# Mutating a nanobody against a Fur family peroxide stress response regulator

The target is a Fur family transcriptional regulator from Bacillota, the peroxide stress response regulator.

Target sequence: MTKTRYSKQRELIYENLKARCDHPTAEIIYTELKKDNPSLSLGTVYRNLNFLADAKMIRKLDVGQTIVHFDADLSAHHHFICNECQQVYDIFYNDEIISNDAQRQTDHRIEKTDLVFSGTCKNCLKN

Starting nanobody, numbered sequentially rather than by an antibody scheme: QVQLVESGGGLVQAGGSLRLSCGASGTTFILNTMGWYRQASGKQRELVASISLRGYAKYADSVKGRFTISRDNAKNTVYLQMNSLKPEDTAVYYCKAYLVTFEGSYDYWGQGTQVTVSS

Predicted complex (target, then binder):
Amino acid sequence: MTKTRYSKQRELIYENLKARCDHPTAEIIYTELKKDNPSLSLGTVYRNLNFLADAKMIRKLDVGQTIVHFDADLSAHHHFICNECQQVYDIFYNDEIISNDAQRQTDHRIEKTDLVFSGTCKNCLKN
Amino acid sequence: QVQLVESGGGLVQAGGSLRLSCGASGTTFILNTMGWYRQASGKQRELVASISLRGYAKYADSVKGRFTISRDNAKNTVYLQMNSLKPEDTAVYYCKAYLVTFEGSYDYWGQGTQVTVSS
């Protein structure tokens, strides 16, 4: 009985995350979904996001922030963090040259490159 | 069932342009990765371009700078803008989509649309 309800809520959360252009926190997803789903709790949103991440359907973003951000786009891409507003942005940067240079300097096999840039975003630069 | 329908193919002179569209029906779920493949006569089907949920695009080397892939997630539609077409681009172009659900992961293919580039 409760599994069917949880599965519908998980689908709702996953489709919300797939439709987005940002990198939301659980609280942001909850605030948006609660408008049309009054019984939804923040705890339920967290549990379903963690389930989706454990199932490799979404990614938890480890971008050096204390609050976890989520991304349904599993493609290889990199991130920028604004130090002023803490907004997380995508950077679609081809890291092939940097990764190949690093590979030449080590006997390890490099299998993944995650670049995180930080600074002041375009919006914060205007003010 | 999910069905992909391509449109926009045809005959065009070298140097010309075409825009392919592929719409999905039979689902309310947003498709994950979408893309275009092509198969020239006597050759293997090859990736032309793919695009992720948020718009990260990858291209075959032979089309970089000439082709642009884009998508509209609200319509579950993927587009391929083909500029500076060459006779070597002549092929049947297939739409592909990837869907992830809790019941499994699924690949869907369109029927294909012919693109012919005359010299």
């Amino acid at each position: 009985m409760t599994k069917t309800r949880y599965s519908k809520q998980r689908e709702l959360i996953y489709e919300n995350l797939k439709a987005r252009c940002d990198h939301p926190t659980a609280e942001i997803i909850y605030t948006e979904l609660k408008k049309d789903n009054p019984s939804l709790s923040l705890g339920t949103v967290y549990r379903n996001l963690n389930f989706l991440a454990d199932a490799k359907m979404i990614r938890k973003l480890d971008v050096g922030q204390t609050i976890v951000h989520f991304d349904a786009d599993l493609s290889a891409h990199h991130h920028f963090i604004c130090n002023e507003c803490q907004q997380v942005y995508d950077i679609f940067y081809n890291d092939e040259i940097i990764s190949n240079d690093a590979q030449r300097q080590t006997d390890h096999r490099i299998e993944k490159t995650d670049l995180v840039f930080s600074g002041t975003c375009k919006n914060c630069l205007k003010n | 069932q999910v069905q992909l329908v391509e449109s926009g193919g045809g005959l065009v002179q070298a140097g010309g342009s075409l825009r392919l569209s592929c719409g999905a029906s039979g689902t309310t779920f947003i498709l994950n990765t979408m893309g275009w493949y092509r198969q020239a006569s006597g050759k293997q089907r090859e990736l032309v371009a793919s695009i992720s949920l948020r718009g990260y695009a990858k291209y075959a080397d032979s089309v970089k700078g000439r082709f642009t892939i884009s998508r509209d997630n609200a319509k579950n539609t993927v587009y391929l803008q083909m500029n500076s077409l060459k006779p070597e681009d002549t092929a049947v172009y297939y739409c592909k989509a990837y869907l992830v659900t809790f019941e499994g992961s699924y690949d869907y293919w369109g029927q294909g649309t012919q693109v012919t580039v005359s010299s």

Every structure described here, like every gain, loss or neutral effect, is computed rather than measured.

## R54H and V100R

In our computational screen, R54H with V100R is predicted to strengthen binding. In CDR2, R54 forms salt bridges with target D71 and D90; the shorter H54 instead hydrogen-bonds to target D71 and the R20 backbone, still resting against C21 and D73. In CDR3, R100 keeps valine's contact with target M57 and reaches the target A55 backbone with a hydrogen bond, although binder F102 loosens from target L52 and M57. Either mutation could supply the gain, and both enter the template, the best design so far.

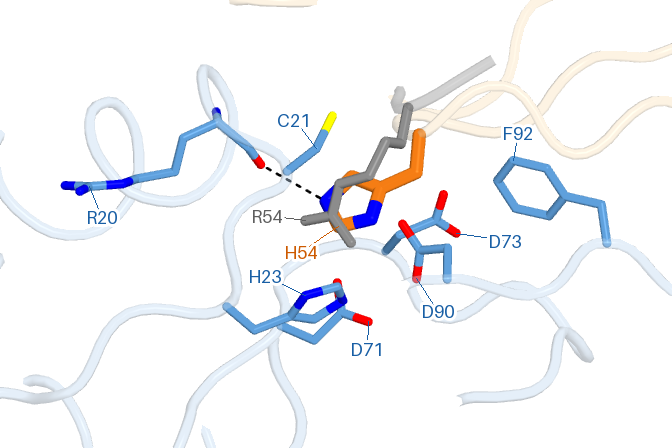
R54H near target R20, D71 and D90, with the old side chain gray, the new one orange and target residues blue. Here and below, any dashes link polar atoms that lie close in one sampled model; the text counts only contacts that most of the models share.

## I30L and N32S

With I30L and N32S included, the candidate is expected to fall far below the template. In CDR1, L30 keeps its backbone hydrogen bonds to target E15 and K18 but loses contact with A19. N32 hydrogen-bonds to target Y14, which serine seems too short to reach, a plausible source of the loss.

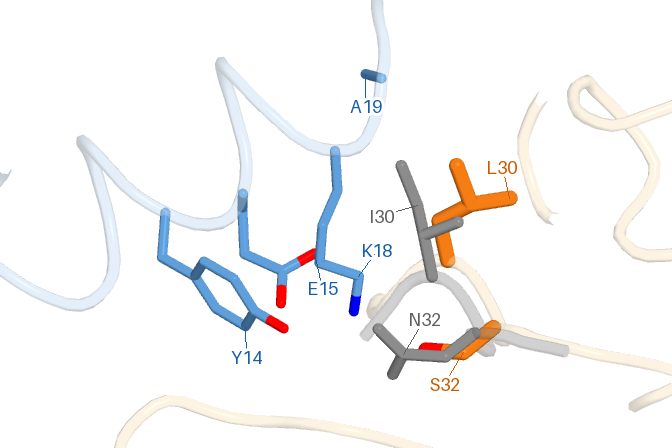
I30L and N32S beside target Y14, E15, K18 and A19.

## T101F and F102H

Combining T101F and F102H greatly weakens predicted binding. In the template, both CDR3 residues only graze target M57, with F102 also brushing target S7. The candidate cannot be placed reliably, and such slight contacts do not explain the drop.

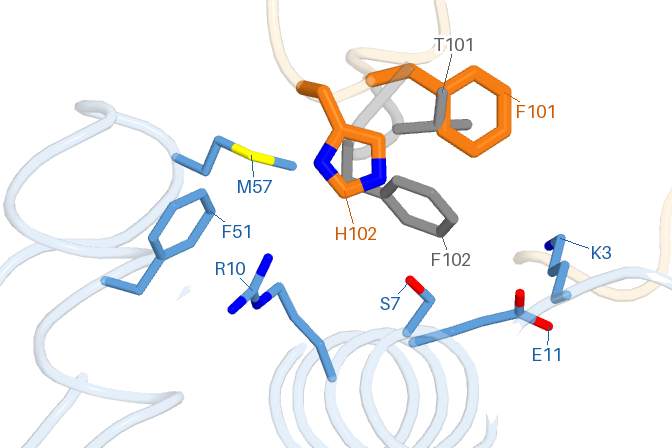
T101F and F102H overlaid on the template's pose, near target S7, R10, E11 and M57.

## N32S and L53E

Modelled binding under N32S and L53E is severely impaired, and the binding mode becomes uncertain. Serine again replaces the partner of target Y14. In CDR2, L53 lies against target K18, A72 and D73, so glutamate might both sacrifice nonpolar packing and repel the aspartate.

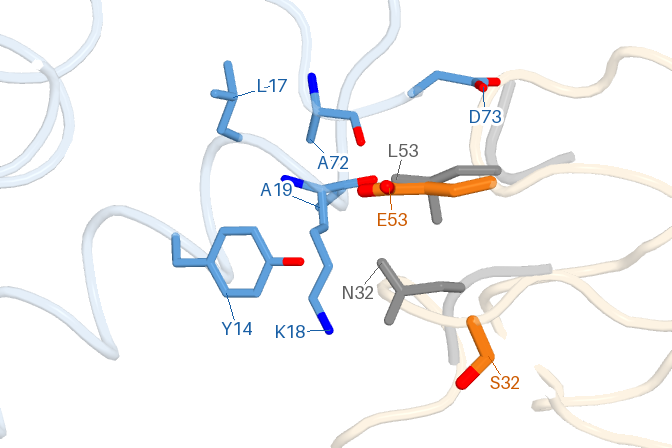
N32S and L53E overlaid on the template's pose, near target Y14, K18, A72 and D73.

## L53R and Y56N

L53R with Y56N is predicted to strongly disfavor complex formation. No dependable structure emerges, but arginine may fit poorly where leucine meets target K18 and A72. Asparagine also removes the CDR2 ring that covers target S75 and F92.

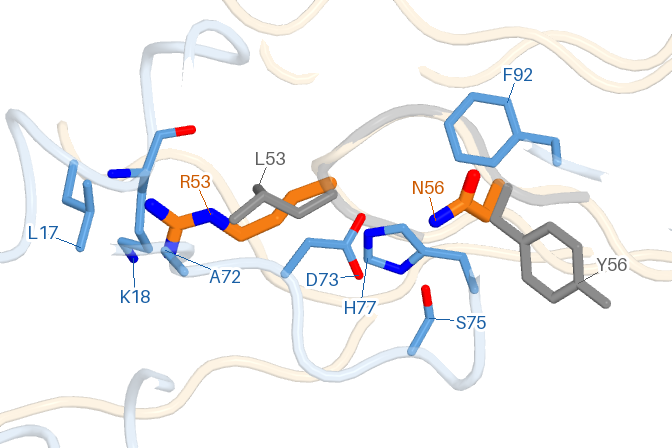
L53R and Y56N superimposed on the template's pose, near target K18, D73, S75 and F92.

## F29D and Y56H

In our screen, F29D with Y56H is predicted to leave binding about unchanged. CDR1's F29 lies along target E11 and E15; aspartate still touches E15 but brings like charge close to both. H56 exchanges target S75 for H77 and D90 while keeping F92, and binder F102 regains target L52 and M57. These effects may cancel, and the template stays.

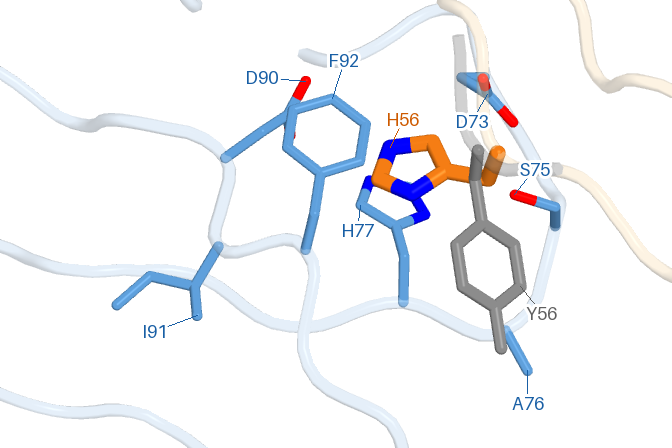
Y56H among target S75, H77, D90 and F92.

## I30Q and L99K

A candidate carrying I30Q and L99K is expected to trail the template by a wide margin. Its placement is unresolved. Polar glutamine may replace I30 poorly against target K18 and A19, while lysine in CDR3 could repel target K18, which L99 only skims.

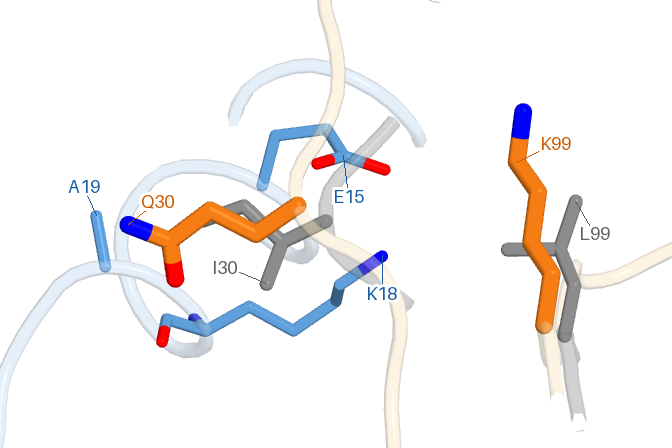
I30Q and L99K near target E15, K18 and A19.

## L53I and T101Y

L53I with T101Y sharply weakens computed binding, leaving no trustworthy arrangement of the complex. Isoleucine branches nearer the backbone than leucine, which may spoil the fit against target K18, A72 and D73. Alternatively, position 101, at the edge of target M57, may not accept a large ring, as the T101F candidate also suggests.

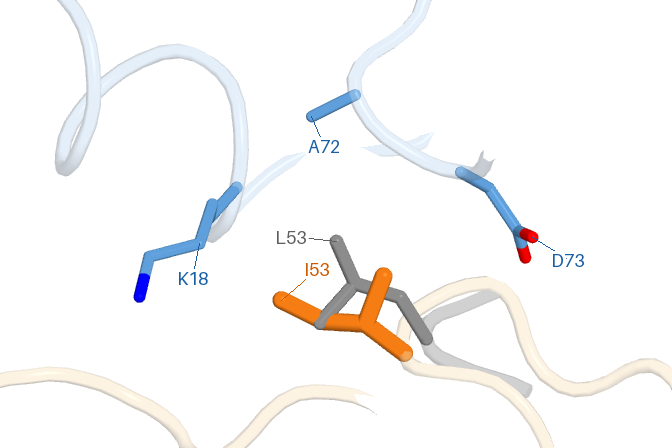
L53I overlaid on the template's pose, beside target K18, A72 and D73.

## Y56D and L99I

Predicted binding under Y56D and L99I is greatly impaired. Without a reliable structure the cause is open, but aspartate removes the ring from target S75 and F92 and adds negative charge near target D73. Isoleucine alters a residue with only marginal contact to target K18.

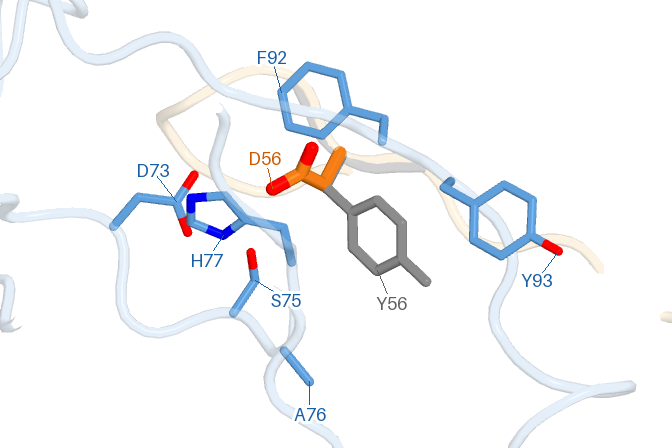
Y56D superimposed on the template's pose, near target D73, S75 and F92.

## S52N and H54R

S52N with H54R is expected to strongly disfavor complex formation, and no clear binding mode is found. CDR2's small S52 hydrogen-bonds to target D73 and S75, where asparagine may be too bulky. H54R restores an arginine that the starting interface accommodates, so suspicion leans toward S52N, although the reversion may contribute.

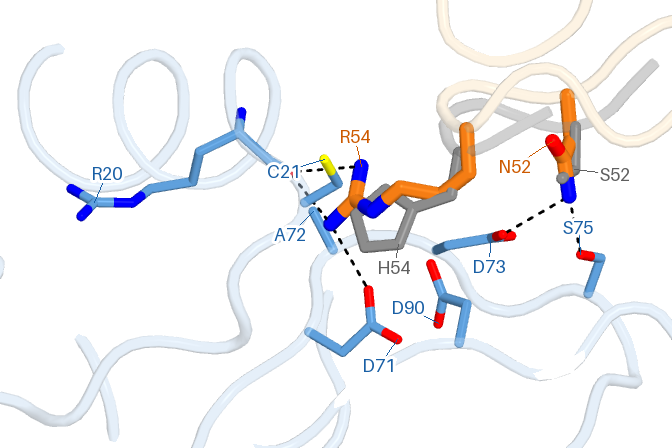
S52N and H54R near target D71, D73, S75 and D90.

## G55I and R100G

Our screen predicts that G55I with R100G weakens binding greatly. The candidate's orientation is uncertain. CDR2's G55 sits at the margin of target D73 and F92, where isoleucine could strain the loop. Glycine at 100 removes the side chain that reaches target A55 and M57 and may make CDR3 more flexible.

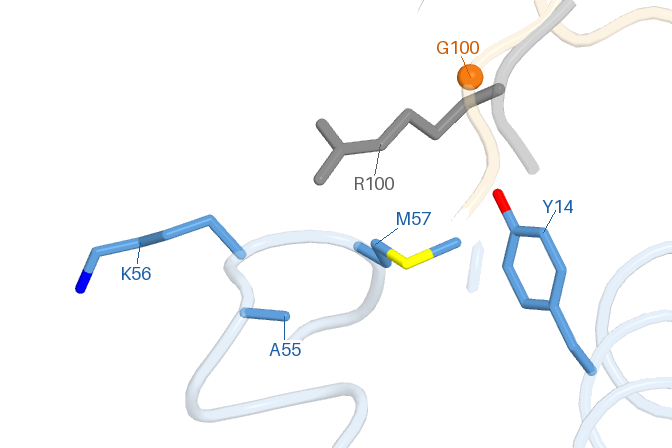
R100G overlaid on the template's pose, near target Y14, A55 and M57.

## G55S and L99V

With G55S and L99V, the candidate is predicted to underperform the template. S55, like glycine, scarcely meets target D73 and F92, while V99 loses leucine's faint contact with target K18. These small differences do not explain the decline.

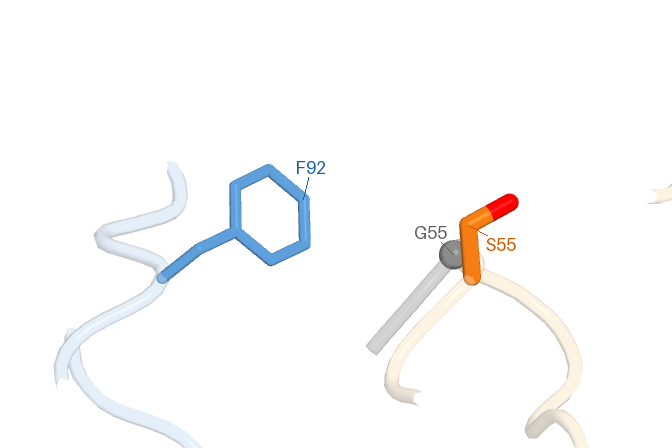
G55S beside target F92.

## Y56Q and F102L

Y56Q with F102L improves predicted binding. Q56 retains contact with target S75 and F92, so a ring appears unnecessary there. Where F102 only brushes the surface, L102 settles against target R10, E11 and M57, perhaps fitting their aliphatic portions better. Binder R100 also gains a backbone hydrogen bond to target K18. Both mutations join the template.

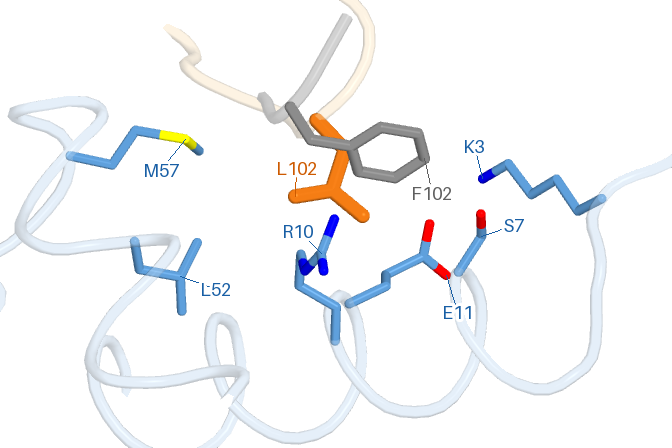
F102L among target S7, R10, E11 and M57.

## H54K and L102F

Computed binding under H54K and L102F is severely impaired. The template's H54 hydrogen-bonds to target D71, D90 and the R20 backbone and lies against H23. Lysine makes salt bridges to both aspartates but gives up target R20 and H23. Meanwhile, F102 loses target E11, and binder R100 loses its bond to target K18. The new charge pairs apparently cannot offset these losses.

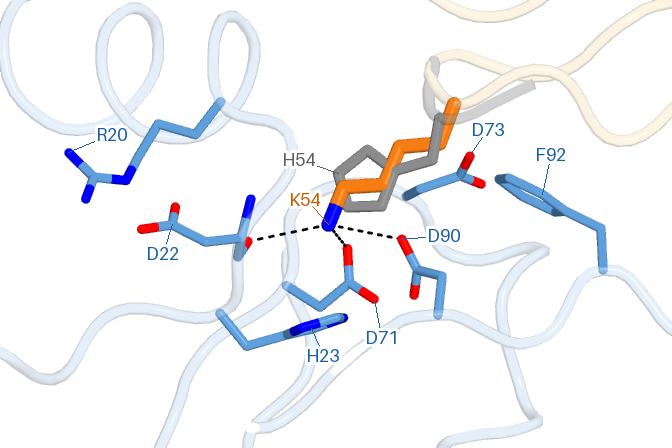
H54K near target R20, H23, D71 and D90.

## I30Y and S52K

I30Y with S52K is predicted to heavily disfavor complex formation, and yields no credible docked structure. Both side chains grow, so crowding is plausible: tyrosine against target K18 and A19, and lysine where serine bonds to target D73 and S75.

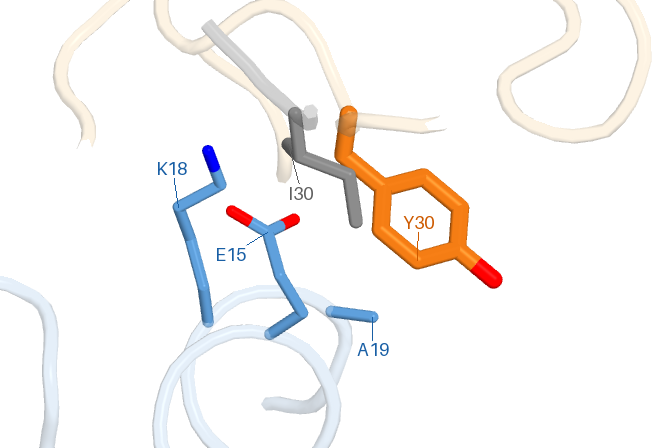
I30Y beside target E15, K18 and A19.

## I30L and L31F

In our screen, I30L with L31F is predicted to strengthen binding. L30 preserves isoleucine's backbone bonds to target E15 and K18 and its packing against K18 and A19. Neither residue at 31 touches the target consistently, so contacts leave the gain unexplained; CDR1 may be better supported. Both mutations enter the template, which makes N32S the likelier cause of the earlier loss with I30L.

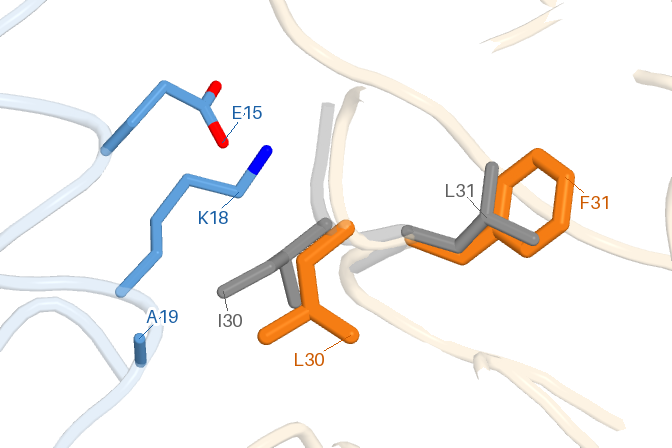
I30L and L31F near target E15, K18 and A19.

## F29L and R100V

With F29L and R100V included, the candidate is expected to track the template closely. L29 keeps contact with target E11 and E15, and V100 with target Y14 and M57, though its backbone bond to K18 disappears. Binder L102 loses target M57, while binder H54 and Q56 gain hydrogen bonds to target D71 and S75, respectively. Neither mutation is retained.

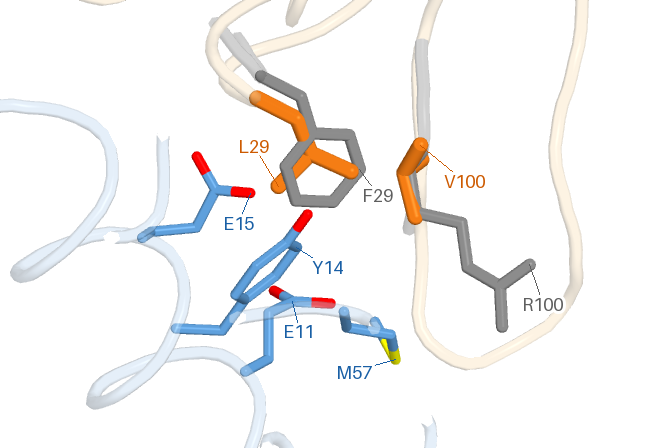
F29L and R100V near target E11, Y14, E15 and M57.

## The design carrying I30L, L31F, R54H, Y56Q, V100R and F102L

The best design is the candidate that adds I30L and L31F. It is predicted to bind far better than the starting nanobody, with a confidently modelled interface.

Final sequence: QVQLVESGGGLVQAGGSLRLSCGASGTTFLFNTMGWYRQASGKQRELVASISLHGQAKYADSVKGRFTISRDNAKNTVYLQMNSLKPEDTAVYYCKAYLRTLEGSYDYWGQGTQVTVSS

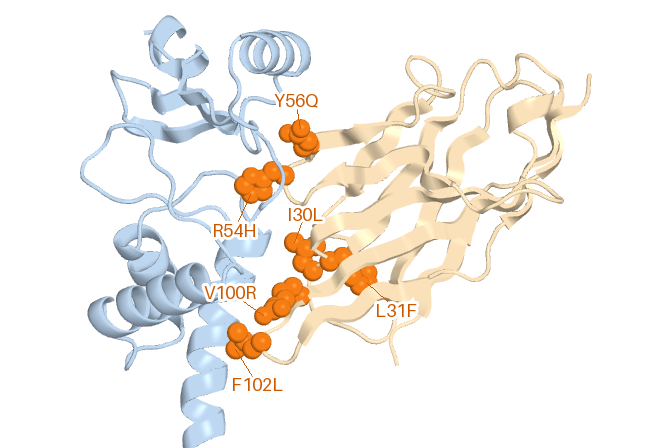
The final complex, with the target pale blue, the binder pale orange and side chains that differ from the start as orange spheres.

The predictions favor a CDR2 fitted closely around target D73: a small hydroxyl at binder 52 for target D73 and S75, leucine at 53 against target K18 and A72, and histidine at 54 among target R20, C21, H23 and D90. Glycine is retained at binder 55, while 56 accepts glutamine, tyrosine or histidine against target F92.

In CDR1, they favor an aliphatic residue at 30, its backbone bonded to target E15 and K18, and asparagine at 32 for target Y14. Leucine at 30 does best alongside F31, and position 29 appears tolerant. In CDR3, arginine or valine at 100 covers target Y14 and M57, and leucine at 102 suits target R10, E11 and M57.

Candidates fare worse with larger residues at binder 52, charge at 53, serine at 32, aromatic rings at 101 or replacements of G55 and L99. Lysine or arginine at 54 brings no evident advantage, despite the nearby aspartates. Because every mutation is tested in a pair, these preferences for single positions remain inferences.